A nanobody against holo-[acyl-carrier-protein] synthase

The starting design was a nanobody with this sequence: QVQLVESGGRLVQTGGSLRLSCAASGDLGPGSLLGWFRQAPGKEREFVAAIVLFNSHTYYADSVAGRFTISRDNAKNTVALQMNSLKPEDTAIYYCAAIQFSVRDGLKIYWGQGTQVTVSS

Its target was holo-[acyl-carrier-protein] synthase from Bacillaceae: MIIGIGIDLVEIPRIKGIIENKGSHFLQKVFTQKELAGAPLNPQRKIEYLAGRFAGKEAVAKAFGTGIGKQLNWKDIEISSLDSGKPIVVIKSTEVEKENLTIHISISHTKTIAIAKVIIEQI

Backbone model:
């Protein structure tokens, strides 16, 4: 049973500008160390990756119905990769119900936008 | 298969207003978006605005936020872009886009043929 859907879209140049102006402050506020360690070395691919994870976290929070806030903050949502490169969602908060839930995520981008879609399914 | 037909592009003066329209034919899932991109001569195609069909949530590029409004006609898969306070920098070919997004297949974008908007100084 699908119990939540979230979609988010972010402009890649906006993320690039934030990283250039606020650098490690933005990265440390939004991303877990695992997410940062998984980022590509190539600067353009790194920005695309980070923009995708940013949109992904927003989409997850929308699917839970909380938005980003006290119940579910940036680092409470970790978007890891399987060996295949497929993104997966790990929820670290104790403030949201997550038992018997499967969280599906897809992340894609063009040259100028990143978009994420999240579906929460109850088993 | 999705087909997109834009209309409404023309020459306008700086500070003027213009409304673009796009009719989509074919089936779009509720998780899809309809939107607009634009391409100025010698530049990359860039995002302008999009609306999520499921809940009508809207997204805007920073360069157009507050000046442009995207809307859809209920149940017709038709999208409009109201453009106010136009600037010469808004001169471009405007492309309607249907953005299909599935967990399984990822992102696919269908493009219209484009409509020219020219903002004179």
């Amino acid at each position: 049973m699908i119990i939540g859907i979230g979609i988010d879209l972010v402009e890649i140049p906006r993320i690039k500008g934030i990283i250039e102006n606020k650098g490690s402050h933005f990265l440390q506020k939004v991303f877990t160390q695992k997410e940062l360690a998984g980022a590509p070395l190539n600067p353009q691919r790194k920005i695309e990756y980070l923009a995708g994870r940013f949109a992904g976290k927003e989409a997850v929070a929308k699917a839970f119905g909380t938005g980003i806030g006290k119940q579910l903050n940036w680092k409470d949502i970790e978007i890891s990769s399987l060996d295949s490169g497929k993104p997966i969602v790990v929820i670290k908060s104790t403030e949201v119900e997550k038992e018997n839930l499967t969280i599906h995520i897809s992340i894609s981008h063009t040259k100028t936008i990143a978009i994420a879609k999240v579906i929460i399914e109850q088993i | 298969q999705v087909q997109l037909v834009e209309s409404g592009g023309r020459l306008v003066q700086t500070g003027g207003s213009l409304r673009l329209s796009c009719a989509a034919s074919g089936d779009l899932g509720p998780g899809s978006l309809l939107g607009w991109f634009r391409q100025a001569p010698g530049k990359e195609r860039e995002f302008v605005a999009a609306i999520v069909l499921f809940n009508s949530h809207t997204y805007y590029a920073d360069s157009v936020a507050g000046r442009f409004t995207i809307s859809r006609d209920n149940a017709k898969n038709t999208v409009a872009l109201q453009m106010n306070s136009l600037k010469p920098e808004d001169t471009a070919i405007y492309y309607c886009a249907a953005i299909q997004f599935s967990v399984r297949d990822g992102l696919k974008i269908y493009w219209g043929q484009g409509t020219q908007v020219t903002v004179s100084s």

All structures and binding outcomes here were predicted by a model, and none was measured in an experiment. Residues are numbered sequentially along each chain, without an antibody scheme, and belong to the nanobody unless marked as the target's.

The nanobody lay across the target's strands. In CDR2, V52 rested on target I7, while Y59 packed against target D8 and L9 and hydrogen-bonded to target K62 and the I7 backbone. L33 of CDR1 and F101 and L107 of CDR3 gathered around target I115, and V103 reached target H104. From the framework, F47 covered target L9, E11 and I113, E44 formed a salt bridge with target K111, and D62 sat near the like-charged target E11.

1. L33Y/G106A/L107S replaced both leucines touching target I115, along with a glycine that grazed target S106 and S108. The mutations were predicted to destabilize the complex greatly, so the start remained the baseline. No reliable pose emerged. Lost hydrophobic packing at 107 or crowding at 33 may have been responsible.

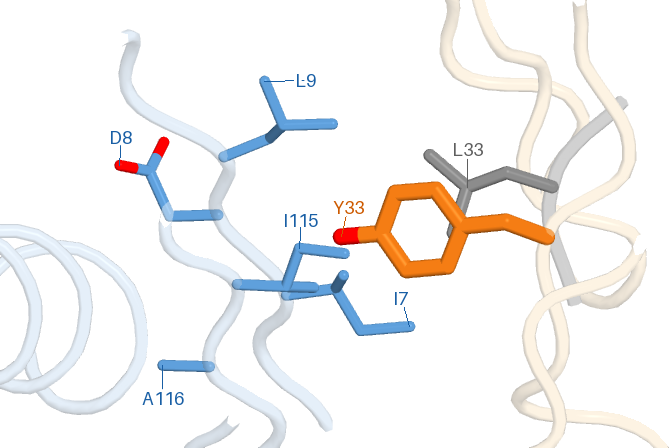
L33Y near target I7, L9 and I115, with the old side chain gray, the new one orange and target residues blue. In every panel, a dashed line is a polar contact in that particular model; only those that persist from model to model count as bonds in the text.

2. Y59R/F101S exchanged the aromatic rings lying on target D8 and L9 and on target S106, I115, A116 and K117, respectively. The pair was predicted to destabilize the complex and was dropped. The variant could not be placed with confidence, perhaps because neither flexible arginine nor small serine supplies a ring's broad packing surface.

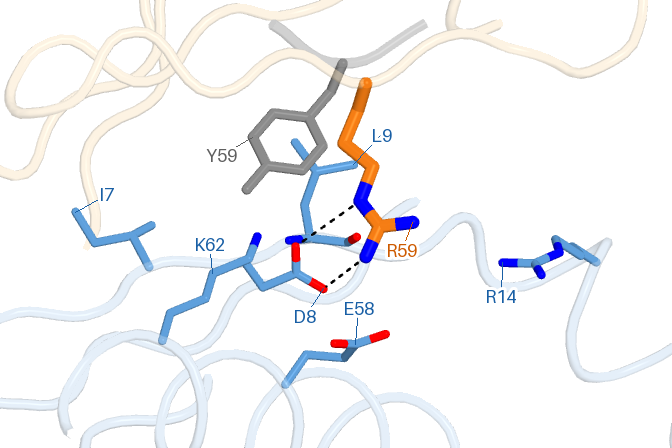
Y59R beside target D8, L9, R14 and K62.

3. S56G/F101M changed a serine with no lasting target contact and the phenylalanine over target I115. Predicted to stabilize the complex, this variant became the baseline. M101 still met target S106, I115 and K117 and added I107 and S108, though the A116 contact and backbone hydrogen bond to K117 disappeared. Flexible methionine may have fitted the strands more closely, but its effect was not separated from glycine's.

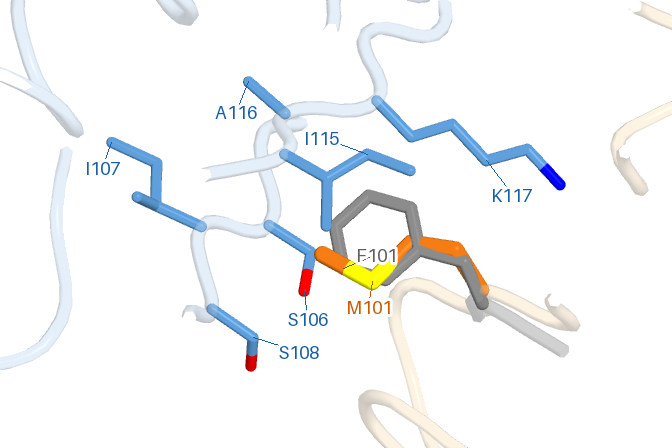
F101M among target S106, I107, S108, I115 and K117.

4. In F54L/I99W/G106Q/L107E, F54 had covered target I5 and I7, I99 had brushed target I115, and L107 had lain against target S108, H109 and I115. G106 had no regular partner. The prediction was a strongly destabilized complex, and the baseline stood. Without a dependable pose, a charge at 107 and excess bulk at 99 were only possible causes.

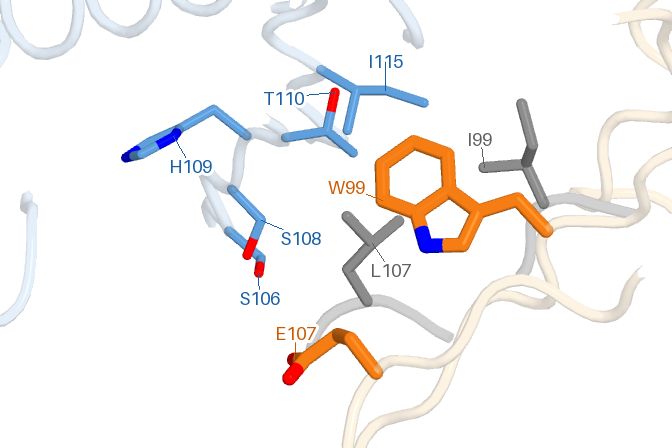
L107E and I99W laid onto the earlier design's pose, near target S108, H109 and I115.

5. S102T/V103S altered two CDR3 residues that only skimmed target S106. Predicted stability was essentially unchanged, and the mutations were not kept. Neither new residue held a target contact. The salt bridge from E44 to target K111 and some packing by M101 and L107 also vanished, apparently at little net cost.

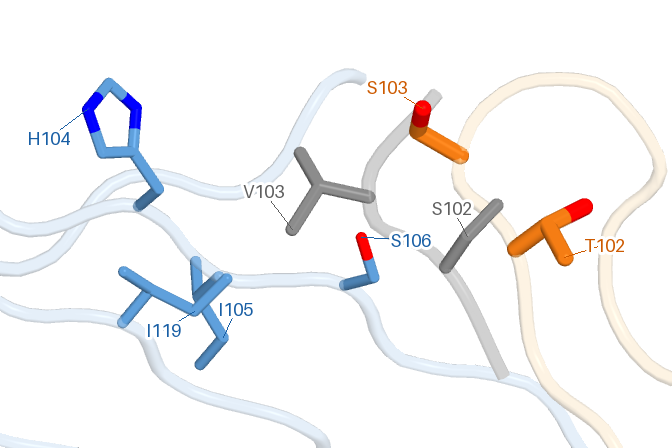
V103S and S102T near target H104, I105 and S106.

6. Y59R/V103H/L107Q replaced the tyrosine hydrogen-bonded to target I7, D8 and K62, the valine near target S106, and the leucine on target S108, H109 and I115. The set was predicted to destabilize the complex severely and was discarded. No trustworthy pose resulted, plausibly because polar side chains disrupted two packing sites at once.

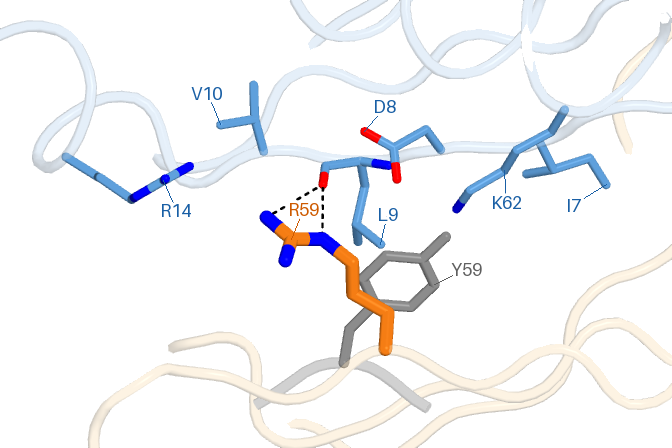
Y59R with target I7, D8, L9 and K62.

7. G31D/R104D changed a CDR1 glycine lightly touching target I7 and K117 and an arginine with no settled contact. These mutations were predicted to stabilize the complex and were carried forward. D31 packed against target K117 and formed a salt bridge with it. That charge pairing was the likeliest reason, although R104D could also have helped.

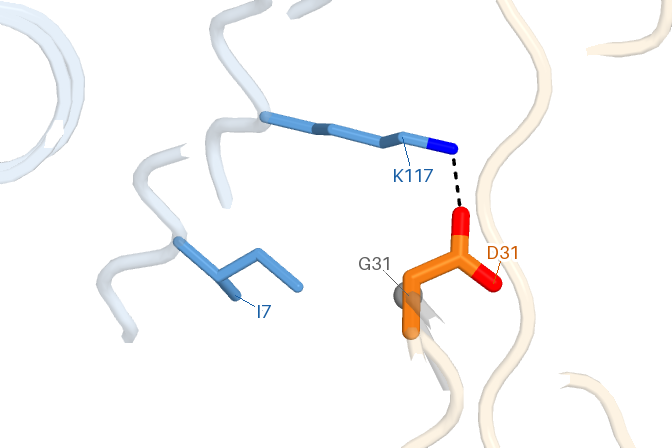
G31D beside target I7 and K117.

8. Of the residues changed in P30S/L33V/N55D/D105N, only L33 had reached the target, grazing I7 and L9. The model predicted a more stable complex, and all four mutations entered the baseline. V33 lightly touched target I7 and I115, and D55 just reached target K62. Meanwhile, F54 and Y59 lost their interactions with target I7, so the contacts did not explain the gain.

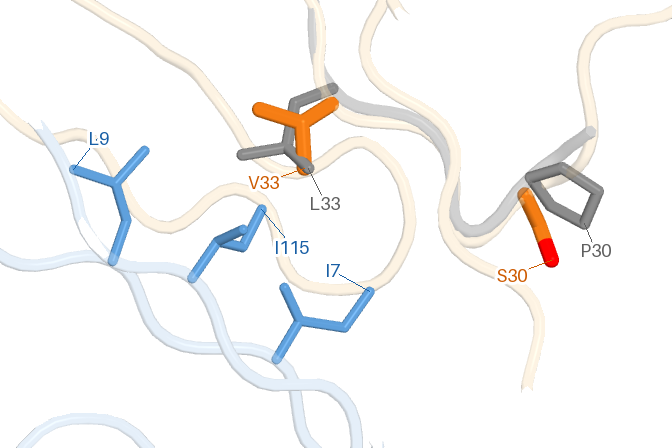
L33V and P30S with target I7, L9 and I115.

9. D31T/Y59E/S102A replaced the aspartate paired with target K117, the tyrosine bonded to target D8 and K62, and a serine skimming target S106. A large predicted destabilization ruled the set out. T31 lost the salt bridge, E59 retained only packing on target L9, and A102 behaved like the serine. Both polar losses probably mattered, and target D8 may have repelled the glutamate.

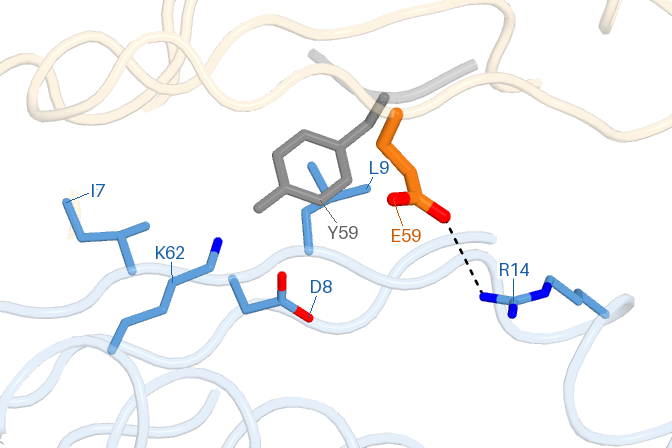
Y59E near target D8, L9 and K62.

10. V52S/F54L/V103F/I109R changed residues resting on target I7, I5 and H104, respectively, and one grazing target T110. The complex was predicted to be about as stable as before, so the baseline stayed. F103 spread from target H104 to K117 and I119, L54 and R109 gained packing, and D55 paired with target K62. However, S52 loosened from target I7 and D31 lost packing on target K117, so gains and losses may have cancelled.

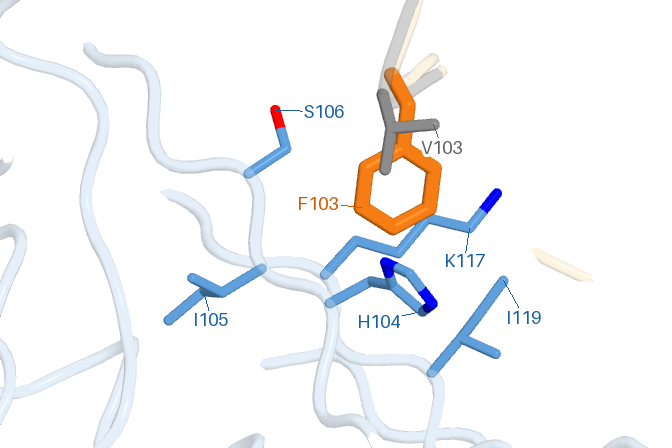
V103F among target H104, S106, K117 and I119.

11. G29P/M101W/G106E replaced two glycines without persistent contacts and the methionine spanning target S106, I107 and I115 through K117. The combination was predicted to stabilize the complex and was adopted. W101 packed against target I7, I115 and K117 and hydrogen-bonded to target S106. F54 regained target I7 and I99 settled on target I115, though D31 lost some packing. The broad indole probably helped by bridging strands, while proline may have stiffened CDR1.

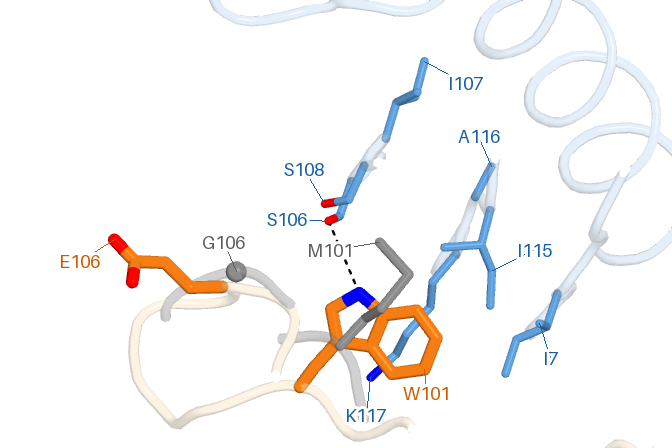
M101W and G106E with target I7, S106, I115 and K117.

12. L53V/S102V involved two residues with no sustained target contact. It was predicted to destabilize the complex and was set aside. Neither valine engaged the target, so the contacts offered no explanation. Beta-branched side chains might have altered the shapes of the loops.

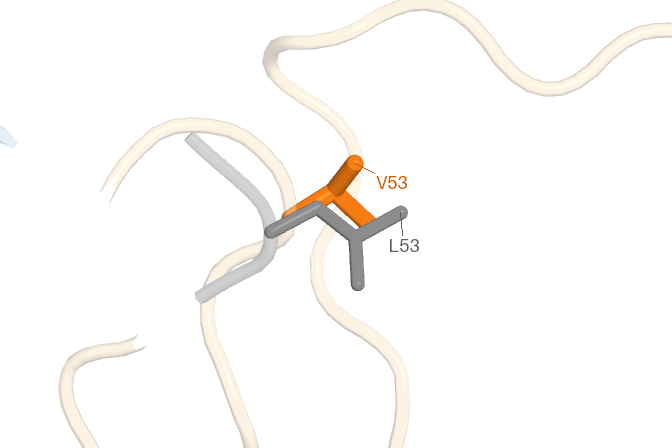
L53V, with no target residue close enough to draw.

13. L28I/I109T changed a leucine with no regular target partner and an isoleucine at the edge of target T110. The complex was predicted to lose stability, leaving the baseline in place. T109 kept the faint contact and I28 gained none. I99 no longer packed on target I115, which suggested an indirect effect.

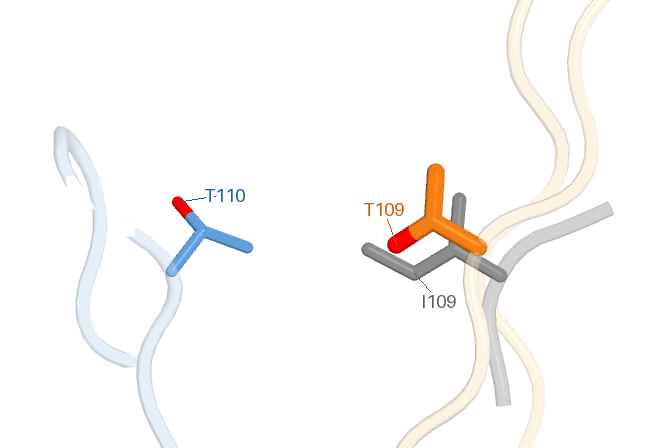
I109T beside target T110.

14. F54Y/N105L altered the ring on target I5 and I7 and an asparagine brushing target S106. The pair was predicted to stabilize the complex and became the baseline. Y54 kept its packing and added hydrogen bonds to the backbones of target I5 and I7. L105 lay against target H104, S106 and K117, with a backbone hydrogen bond to S106. D31 regained packing on target K117, while W101 lost its hydrogen bond. Both the added hydroxyl and the new hydrophobic contact plausibly contributed.

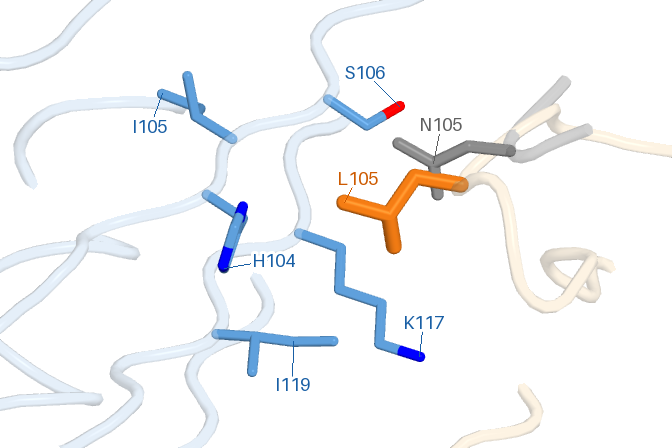
N105L among target H104, S106 and K117.

15. Y54L/L105R replaced that tyrosine on target I5 and I7 and that leucine on target H104, S106 and K117. Destabilization was predicted, and neither mutation was kept. L54 touched only target I5, without hydrogen bonds, while R105 packed and hydrogen-bonded only with target H104. A new salt bridge from D55 to target K62 apparently could not compensate.

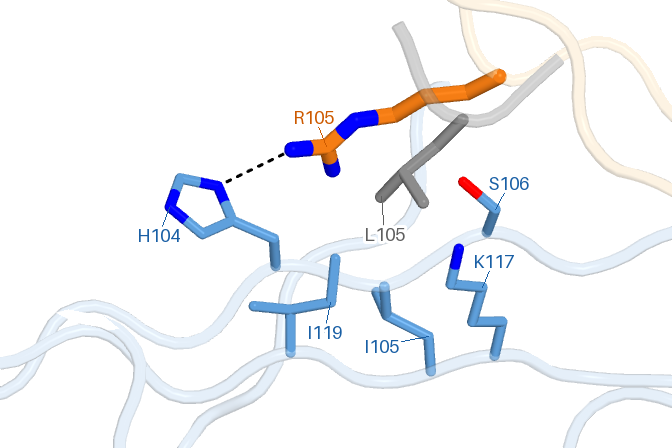
L105R near target H104, S106 and K117.

16. A50L/Y54W/Y59V changed an alanine just reaching target L9 and both tyrosines, one bonded to target I5 and I7, the other to target D8 and K62. The variant was predicted to destabilize the complex and was dropped. L50 and V59 packed on target L9, and W54 held only target I5. H57 took over hydrogen bonding to target D8 and K62, perhaps softening the loss of Y59.

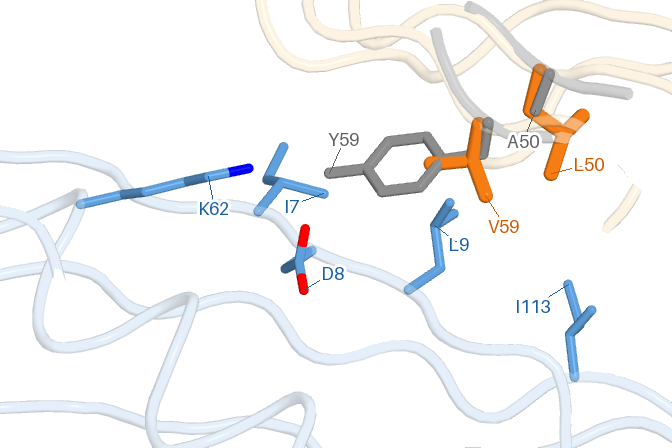
Y59V and A50L with target D8, L9, K62 and I113.

17. V33W/Y59M replaced the valine on target I7 and the tyrosine engaging target D8, L9 and K62. The model predicted a much less stable complex, so the baseline held. W33 covered target I7 through L9, but M59 kept only target L9, and L105 lost target H104 and K117. Extra hydrophobic bulk seemed a poor substitute for the tyrosine's hydrogen bonds and may have shifted the nanobody.

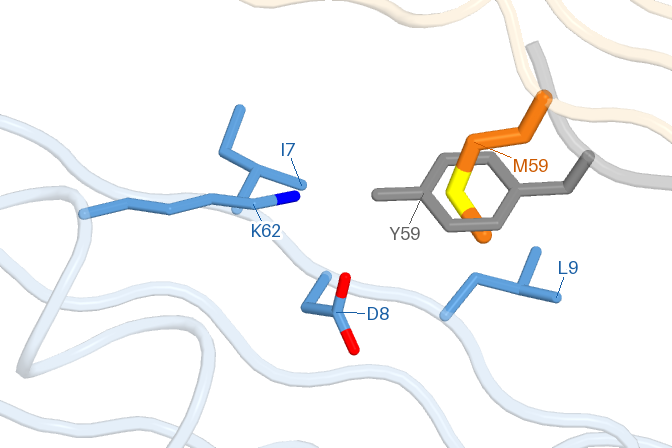
Y59M beside target D8, L9 and K62.

18. V52I/W101L altered the valine against target I7 and the tryptophan across target I7, I115 and K117. These mutations were predicted to destabilize the complex greatly and were rejected. I52 kept its contact, and L101 sat much as the original phenylalanine had, out of reach of target I7. D31, I99 and L105 all lost packing, suggesting that the indole had supported its neighbors, though the larger I52 may share the blame.

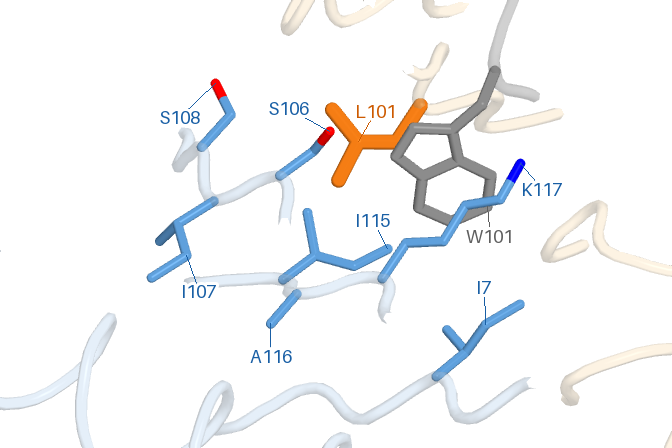
W101L among target I7, S106, I115 and K117.

The best design came from round 14 and carried G29P/P30S/G31D/L33V/F54Y/N55D/S56G/F101W/R104D/D105L/G106E. It was predicted to form a far more stable complex than the start, with a confidently modelled interface.

Its sequence was: QVQLVESGGRLVQTGGSLRLSCAASGDLPSDSVLGWFRQAPGKEREFVAAIVLYDGHTYYADSVAGRFTISRDNAKNTVALQMNSLKPEDTAIYYCAAIQWSVDLELKIYWGQGTQVTVSS

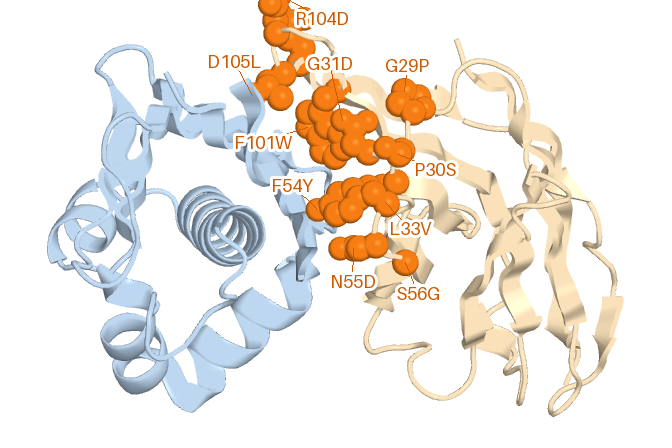
The whole final complex, with the target pale blue, the nanobody pale orange and side chains that differ from the start as orange spheres.

For this target, the predictions favored hydrophobic cover over the strands, bordered by well-placed polar groups. That meant tryptophan at 101 across target I7, I115 and K117, leucines at 105 and 107 along target H104, S106 and S108, and compact valines at 33 and 52 on target I7. Tyrosine suited 54 and 59, where it could pack while hydrogen-bonding to the target's I5 and I7 backbone or to its D8 and K62. Aspartate at 31 complemented target K117, and framework F47 covered target L9 and I113.

The predictions disfavored every variant that replaced Y59, made 107 polar or charged, or put a large aromatic at 33, as well as those that gave up Y54, W101 or L105 once present. Additional contacts, as at 103, did not guarantee a predicted gain. Because the mutations always came in groups, each of these preferences remains an inference.